# Editing a nanobody against HigA

The target is the killer suppression protein HigA from Alphaproteobacteria.

Target sequence: MELSFANAAIEKLCSNEREMKRRYGNDGARKLKTRLSELDAADRVGDLAAGNPHQLTGDLAGQYSLRLNGGNRLILAPVPPVPRAEDGSIAWAMVEHVMIMEIGDYHD

Starting nanobody, numbered sequentially along the chain: EVQLVESGGGLVQAGGSLRLFCAASGFTDNDYAFAWLRQAPGKRREWVALINYDGNTFYADSVKDRFTISRDNAKNTVSLQMNSLKPEDTAIYFCARVDERGRFLWGQGTQVTVSS

The two are predicted to dock like this:
Amino acid sequence: MELSFANAAIEKLCSNEREMKRRYGNDGARKLKTRLSELDAADRVGDLAAGNPHQLTGDLAGQYSLRLNGGNRLILAPVPPVPRAEDGSIAWAMVEHVMIMEIGDYHD
Amino acid sequence: EVQLVESGGGLVQAGGSLRLFCAASGFTDNDYAFAWLRQAPGKRREWVALINYDGNTFYADSVKDRFTISRDNAKNTVSLQMNSLKPEDTAIYFCARVDERGRFLWGQGTQVTVSS
Repeated sequence: MELSFANAAIEKLCSNEREMKRRYGNDGARKLKTRLSELDAADRVGDLAAGNPHQLTGDLAGQYSLRLNGGNRLILAPVPPVPRAEDGSIAWAMVEHVMIMEIGDYHD
Repeated sequence: EVQLVESGGGLVQAGGSLRLFCAASGFTDNDYAFAWLRQAPGKRREWVALINYDGNTFYADSVKDRFTISRDNAKNTVSLQMNSLKPEDTAIYFCARVDERGRFLWGQGTQVTVSS
């Protein structure tokens, strides 16, 4: 699916394995690369299986989470046009374009 | 303190135009996305438009070619030009910006009412 990045620093991190290893260690870098490869290969969010993919609530309502190592997560937002279910909620299974918002230790 | 303040809402007849403005303050850099969302009475908040830090723009299908999002990084502002307005565009419009932790923050909103 199509990927965008919330800022230049995240884009650089996601394209640079040395920076991933420096930031998250070898295991964290491997997990992050795997999640990015899975995102790139999937047609839509509904095709994701690994990393306990789920919607976020509270302050991050309308965003989505994939697990990395330990407590680290990859936080996503949908990019318009955002598909909607009949009840008006985000039809995440049909989302084909996501923005990577944050990579780090985040608890919802 | 971080704040987003929307303005430019009002009452307009169908086919008319409005320009919304959003002033962001308290943020430490300009390298994040802005978005406009809207909430019609009895409906969920929906994504209308997004402009990324690199200037790329994205729109909901219902507003594509009628609405234009733009940003002024020097003033830390974003605007939404809304043309060919329809009654179904009636909603509270919220500006949103990503903070340093990847959260979208939004303001109190500005009311747009399109009469037929």

All structures here, and all reported gains, losses and ties, are computed estimates rather than measurements.

## 1. Y53L

Is Y53L predicted to raise affinity, lower it or leave it alone? To lower it sharply. In CDR2, Y53 lies against the target's A6, N7 and A8 and hydrogen-bonds to E11. With leucine, no reliable binding position emerges, suggesting that the ring, its hydroxyl or both matter.

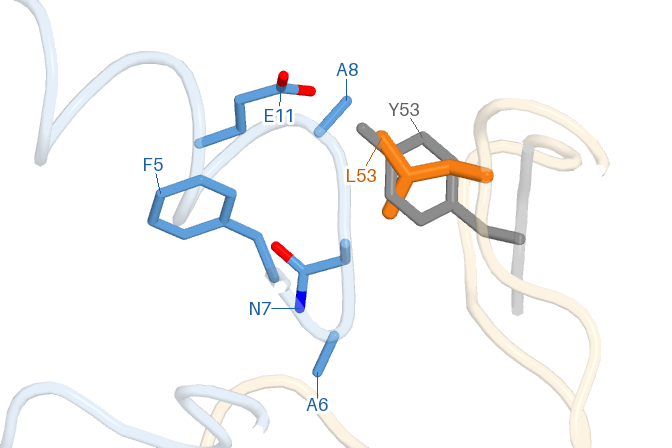
Y53L beside target residues F5 to A8 and E11, with the old side chain gray, the new one orange and the target blue. Each close-up shows one of several predicted models, with close polar atoms joined by dashes; the description keeps to bonds found in a majority of the models.

## 2. F58W

Does the F58W mutant bind worse in the model? No, about equally. Tryptophan covers the same target residues as this CDR2 phenylalanine: V79, P80 and H97. The larger ring apparently fits without adding much, so F58 stays.

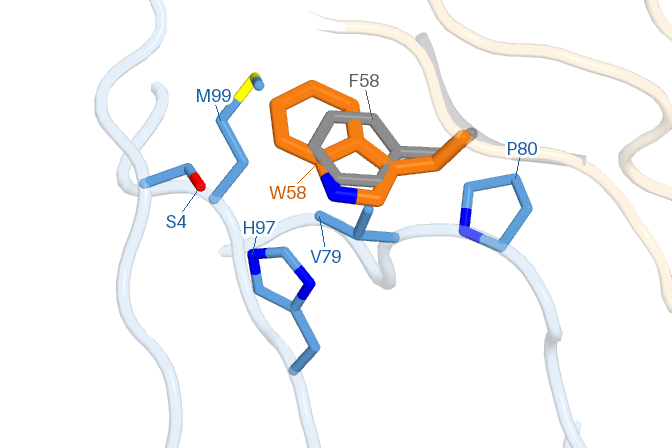
F58W with the target's V79, P80 and H97.

## 3. Y53F, D54K, G102A

Do Y53F, D54K and G102A affect predicted binding? They seem to: it improves, and this becomes the working design. F53 gives up the hydrogen bond but lies along the target's F5 to A8 and E11. K54 replaces a disengaged aspartate and forms a salt bridge with E11, plausibly a better charge match. In CDR3, A102 rests on the target's M101 and E102, which glycine only grazed. No edit can be credited separately.

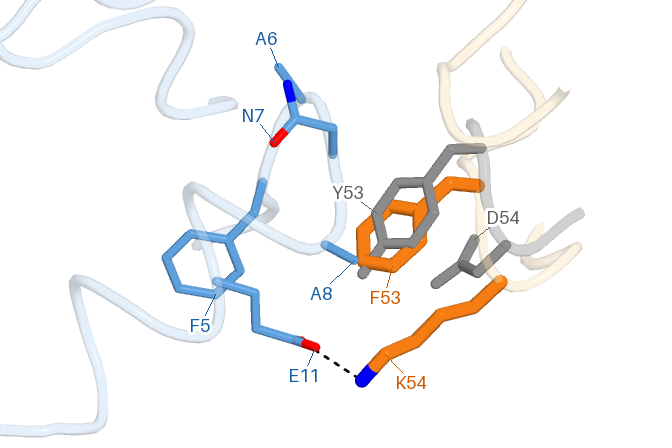
Y53F and D54K near the target's F5 to A8 and E11.

## 4. Y59F, A102K, R103Y

Suppose we add Y59F, A102K and R103Y: should we expect a poorer binder? Yes, a much poorer one. Position 59 in CDR2 stays peripheral, K102 loses alanine's contacts, and residue 103 trades the target's L60 for Q63. The binder shifts, weakening its framework's hold on the target's R84 to S89. Crowding at CDR3 may be responsible.

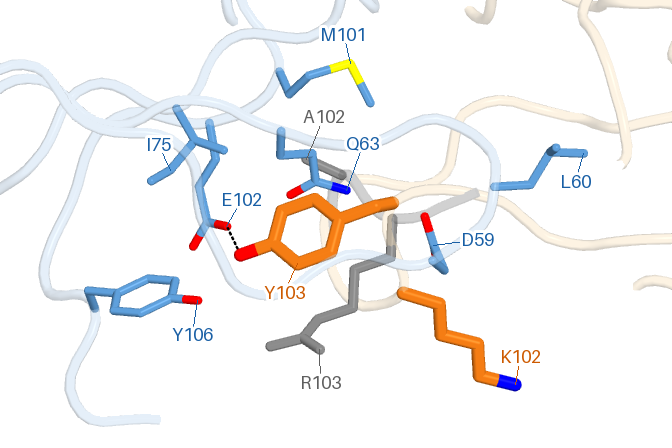
R103Y and A102K near the target's L60, Q63, M101 and E102.

## 5. R103V

How would you classify R103V? As affinity-reducing, by prediction. Arginine leans on the target's L60, whereas valine only brushes D59, L60 and Q63. Its shorter reach, or the lost positive charge near acidic D59, could explain this.

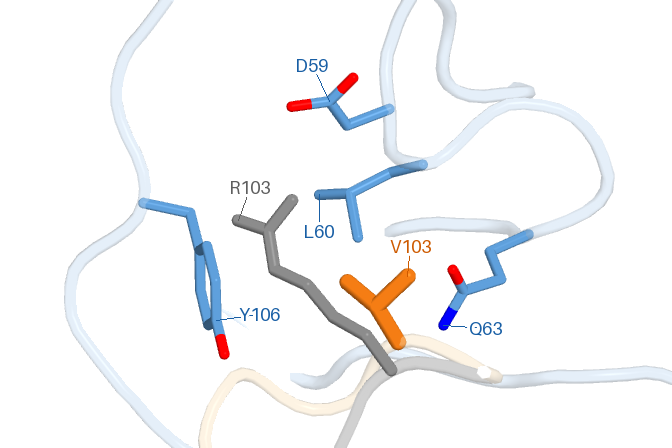
R103V beside the target's D59, L60 and Q63.

## 6. T57A, F58H

Is the T57A, F58H mutant predicted to trail the working design? No, they are about level, and neither edit is kept. Position 57 makes no lasting contact either way. Histidine preserves the contacts with the target's V79, P80 and H97, so even a polar ring seems acceptable.

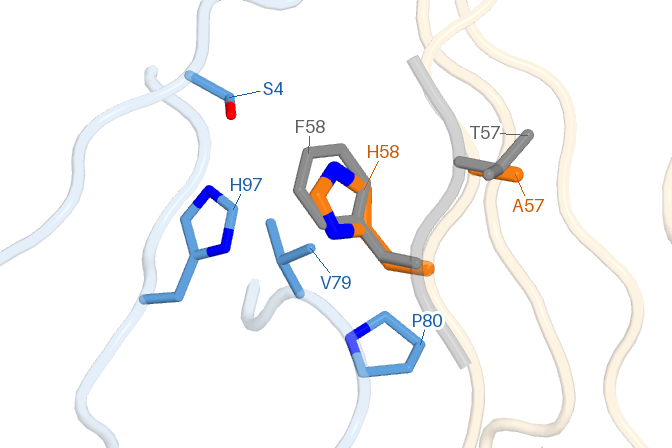
F58H and T57A near the target's V79, P80 and H97.

## 7. F58S

Does F58S change the computed binding? It seems to: binding weakens greatly. Serine reaches the target's P80 but loses V79 and H97, and the binder's W47 also lets go of P80. Removing the ring probably leaves this patch poorly covered.

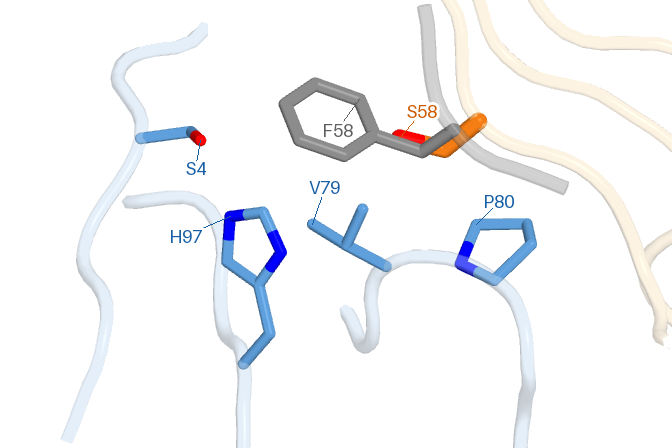
F58S opposite the target's V79, P80 and H97.

## 8. A102W

With A102W, would the modelled binder be poorer? Yes. Tryptophan leaves the target's M101, yet hydrogen-bonds to E102, touches G104 to Y106, and bonds to Q63 through its backbone. These new contacts do not explain the decline, though bulk may strain the loop.

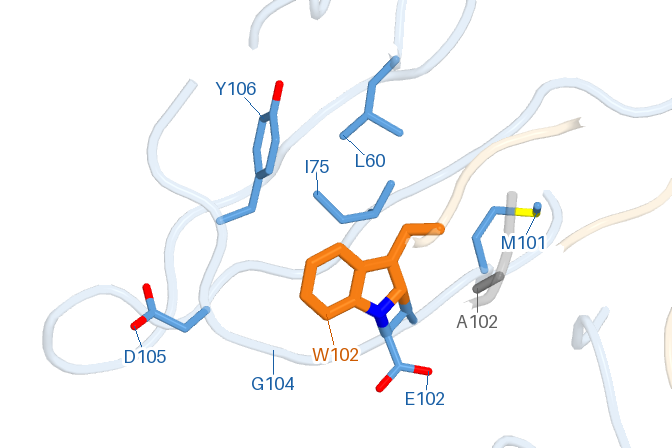
A102W among the target's M101, E102 and G104 to Y106.

## 9. F104Y

Is F104Y expected to help, hurt or do nothing? To hurt badly. F104, in CDR3, sits on the target's A77 and M101, and the tyrosine mutant finds no dependable placement. The added hydroxyl may be hard to accommodate on this nonpolar surface.

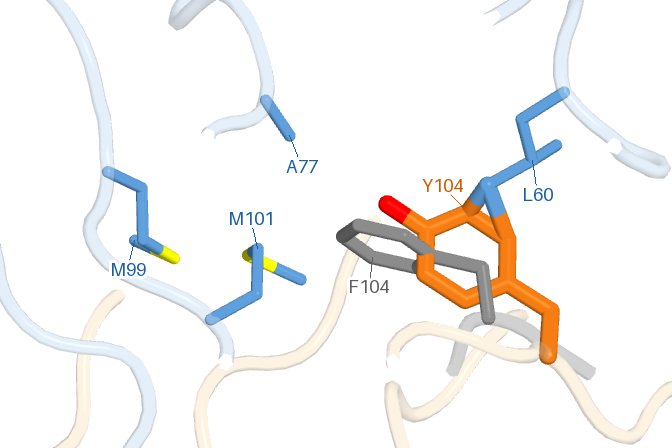
F104Y with the target's L60, A77, M99 and M101.

## 10. R101G

Is predicted binding worse with R101G? No, it is better, and the edit joins the working design. Arginine only skims the target's E102, and glycine just skims L60 and E102. The contacts offer no clear explanation; perhaps glycine lets CDR3 settle more easily.

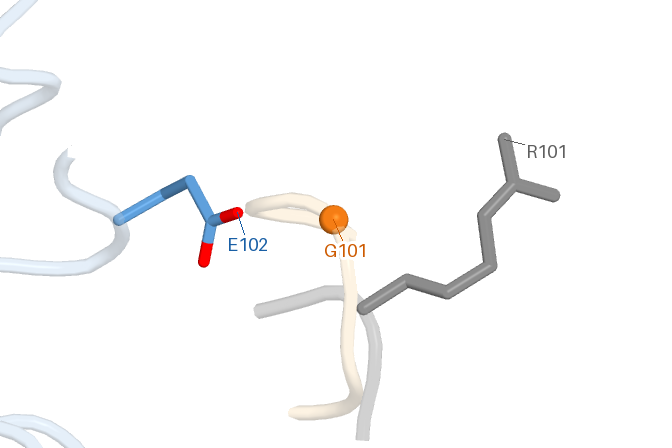
R101G near the target's E102.

## 11. F58L

Does F58L matter to binding in the model? It appears to: binding becomes far weaker. Phenylalanine's seat on the target's V79, P80 and H97 gives way to an uncertain arrangement. Since tryptophan and histidine were tolerated, a flat ring seems more important than hydrophobicity alone.

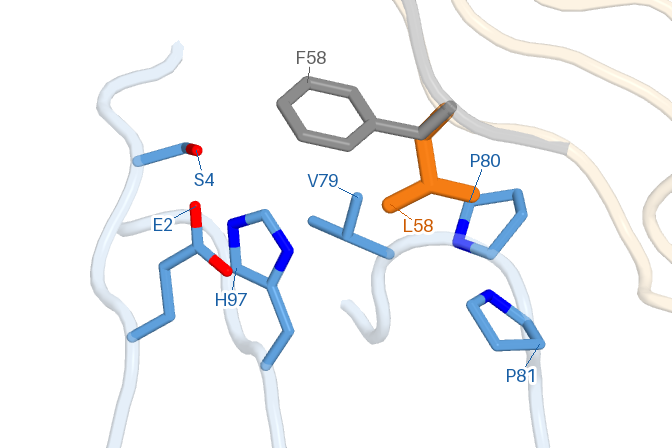
F58L, laid onto the earlier design's pose, near the target's V79, P80 and H97.

## 12. A33T, V98A

Suppose A33T and V98A are present: is a poorer binder predicted? No, a better one, and both enter the working design. In CDR1, T33 keeps alanine's contact with the target's M99 and adds packing and hydrogen bonds to A6, at its backbone. In CDR3, A98 still touches the target's M101, as valine did. The new bonds are a plausible cause, but neither edit is tested alone.

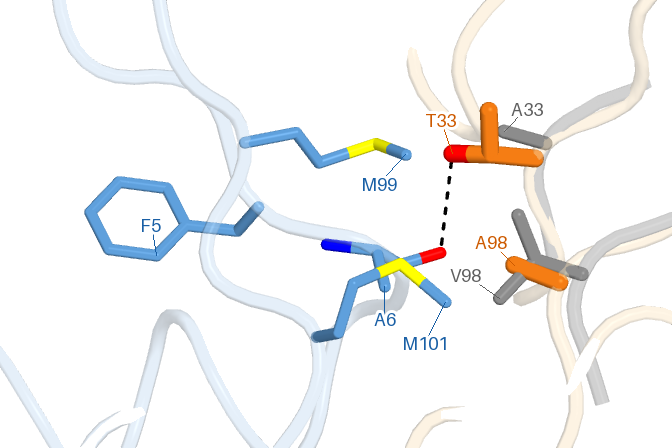
A33T and V98A with the target's A6, M99 and M101.

## 13. N56K, E100D, A102G

How would you classify N56K, E100D and A102G together? As roughly neutral in predicted affinity, so none is kept. In CDR2, K56 gains a salt bridge to the target's E2, while the binder's position 100 remains uninvolved. G102 retains a backbone hydrogen bond to the target's Q63 but loses the packing alanine now makes on L60 and I75.

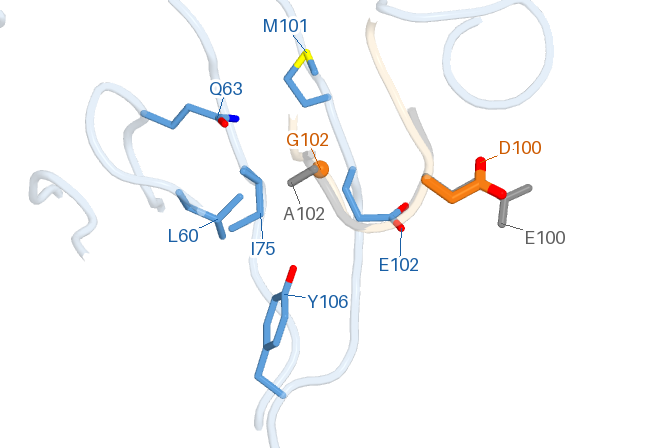
A102G and E100D near the target's L60, Q63 and I75.

## 14. L50M, F58L, F104Y

Is the L50M, F58L, F104Y mutant a worse binder in the calculation? Yes. On the target, CDR2's M50 keeps P80 but loses M99, L58 scarcely reaches V79 and P80, and Y104 keeps only M101. Framework residue R44 also releases the target's D87. Thinner packing fits the decline, but not why it is milder than with F58L or F104Y alone in earlier designs.

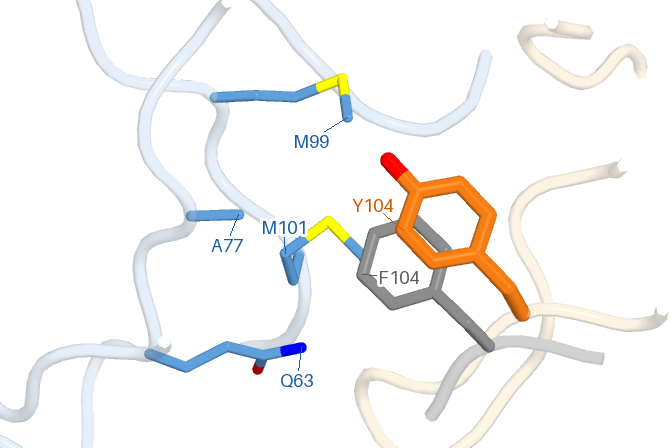
F104Y beside the target's A77, M99 and M101.

## 15. N56K

Does N56K alone alter predicted binding? It doesn't appear to, and N56 stays. Lysine again pairs with the target's E2, where asparagine made no stable contact, while the binder's R44 loses its salt bridge to the target's D87. A new charge pair need not bring a net gain.

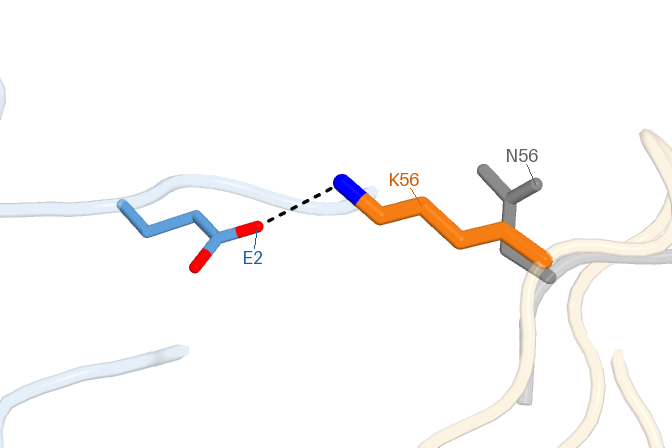
N56K and the target's E2.

## 16. A102I, R103A

Would A102I and R103A make a poorer binder in the model? Yes. I102 keeps the target's L60 but loses I75 and the backbone bond to Q63. Position 103 touches only lightly before and after. Isoleucine may be too bulky, though losing arginine could also contribute.

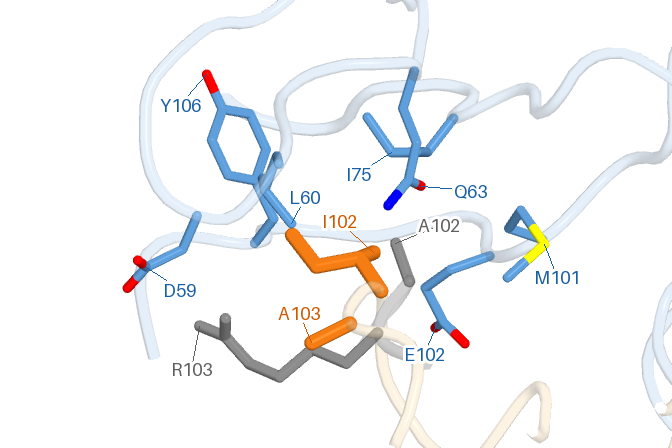
A102I and R103A near the target's L60, Q63 and I75.

## 17. D31E, Y32D, F53M

Are D31E, Y32D and F53M predicted to enhance affinity, reduce it or neither? To reduce it severely. CDR1's D31 and Y32 only graze the target around A6, whereas F53 spans F5 to A8 and E11. The mutant has no trustworthy binding position. Losing the ring at 53 echoes Y53L, but the CDR1 edits may share responsibility.

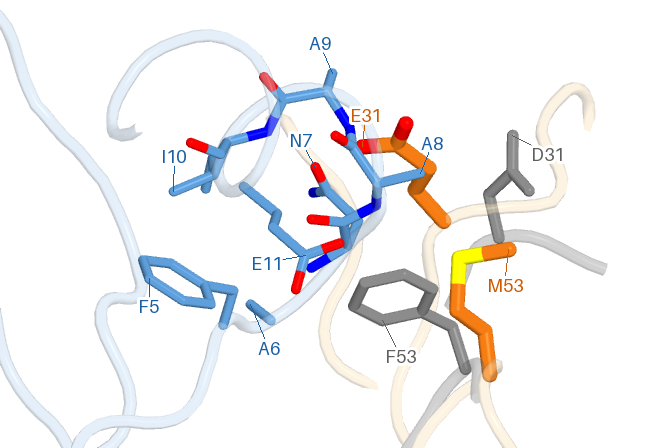
F53M and D31E, laid onto the earlier design's pose, near the target's F5 to E11.

## 18. A98N

Is A98N expected to bind worse than the working design? Yes. Asparagine touches the target's M101 as alanine does, but the binder's F104 loses A77. A polar amide probably suits this spot less than nonpolar alanine or valine.

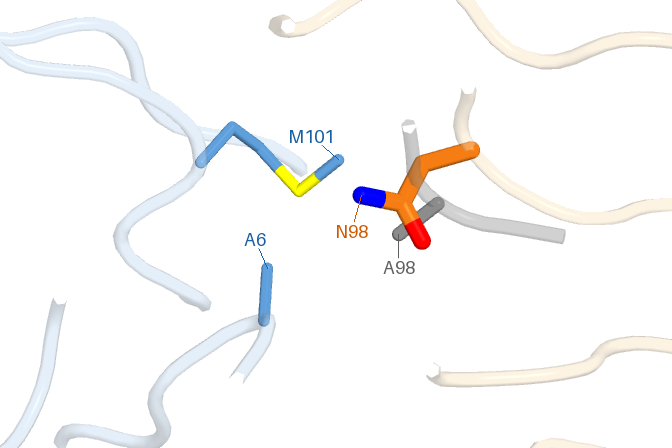
A98N with the target's A6 and M101.

## What does HigA want from a binder?

The best design is mutant 12, carrying A33T, Y53F, D54K, V98A, R101G and G102A. It has a confidently modelled interface and is predicted to bind far better than the starting nanobody.

Final sequence: EVQLVESGGGLVQAGGSLRLFCAASGFTDNDYTFAWLRQAPGKRREWVALINFKGNTFYADSVKDRFTISRDNAKNTVSLQMNSLKPEDTAIYFCARADEGARFLWGQGTQVTVSS

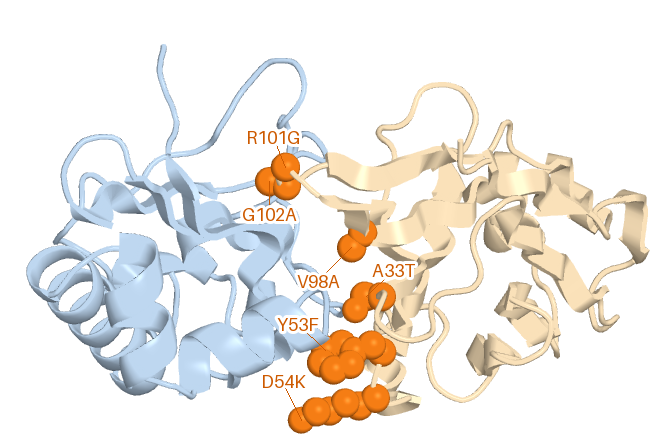
The final complex, with the target pale blue, the binder pale orange and side chains that differ from the start as orange spheres.

The predictions favor aromatic rings at binder positions 53, along the target's F5 to A8, and 58, over V79, P80 and H97. At 104 they favor phenylalanine, against the target's A77, M99 and M101. Nearby, they favor a compact CDR3, with a small nonpolar residue at 98, glycine at 101 and alanine or glycine at 102, while retaining R103.

The favored design also pairs T33 with the backbone of the target's A6, and K54 with its E11, though both arrived alongside other edits. Its unedited framework holds the target's P78 to S89 region through R44, E46, W47 and D61.

The predictions argue against ringless replacements at 53 or 58, tyrosine at 104, bulk at 102, valine at 103 and asparagine at 98.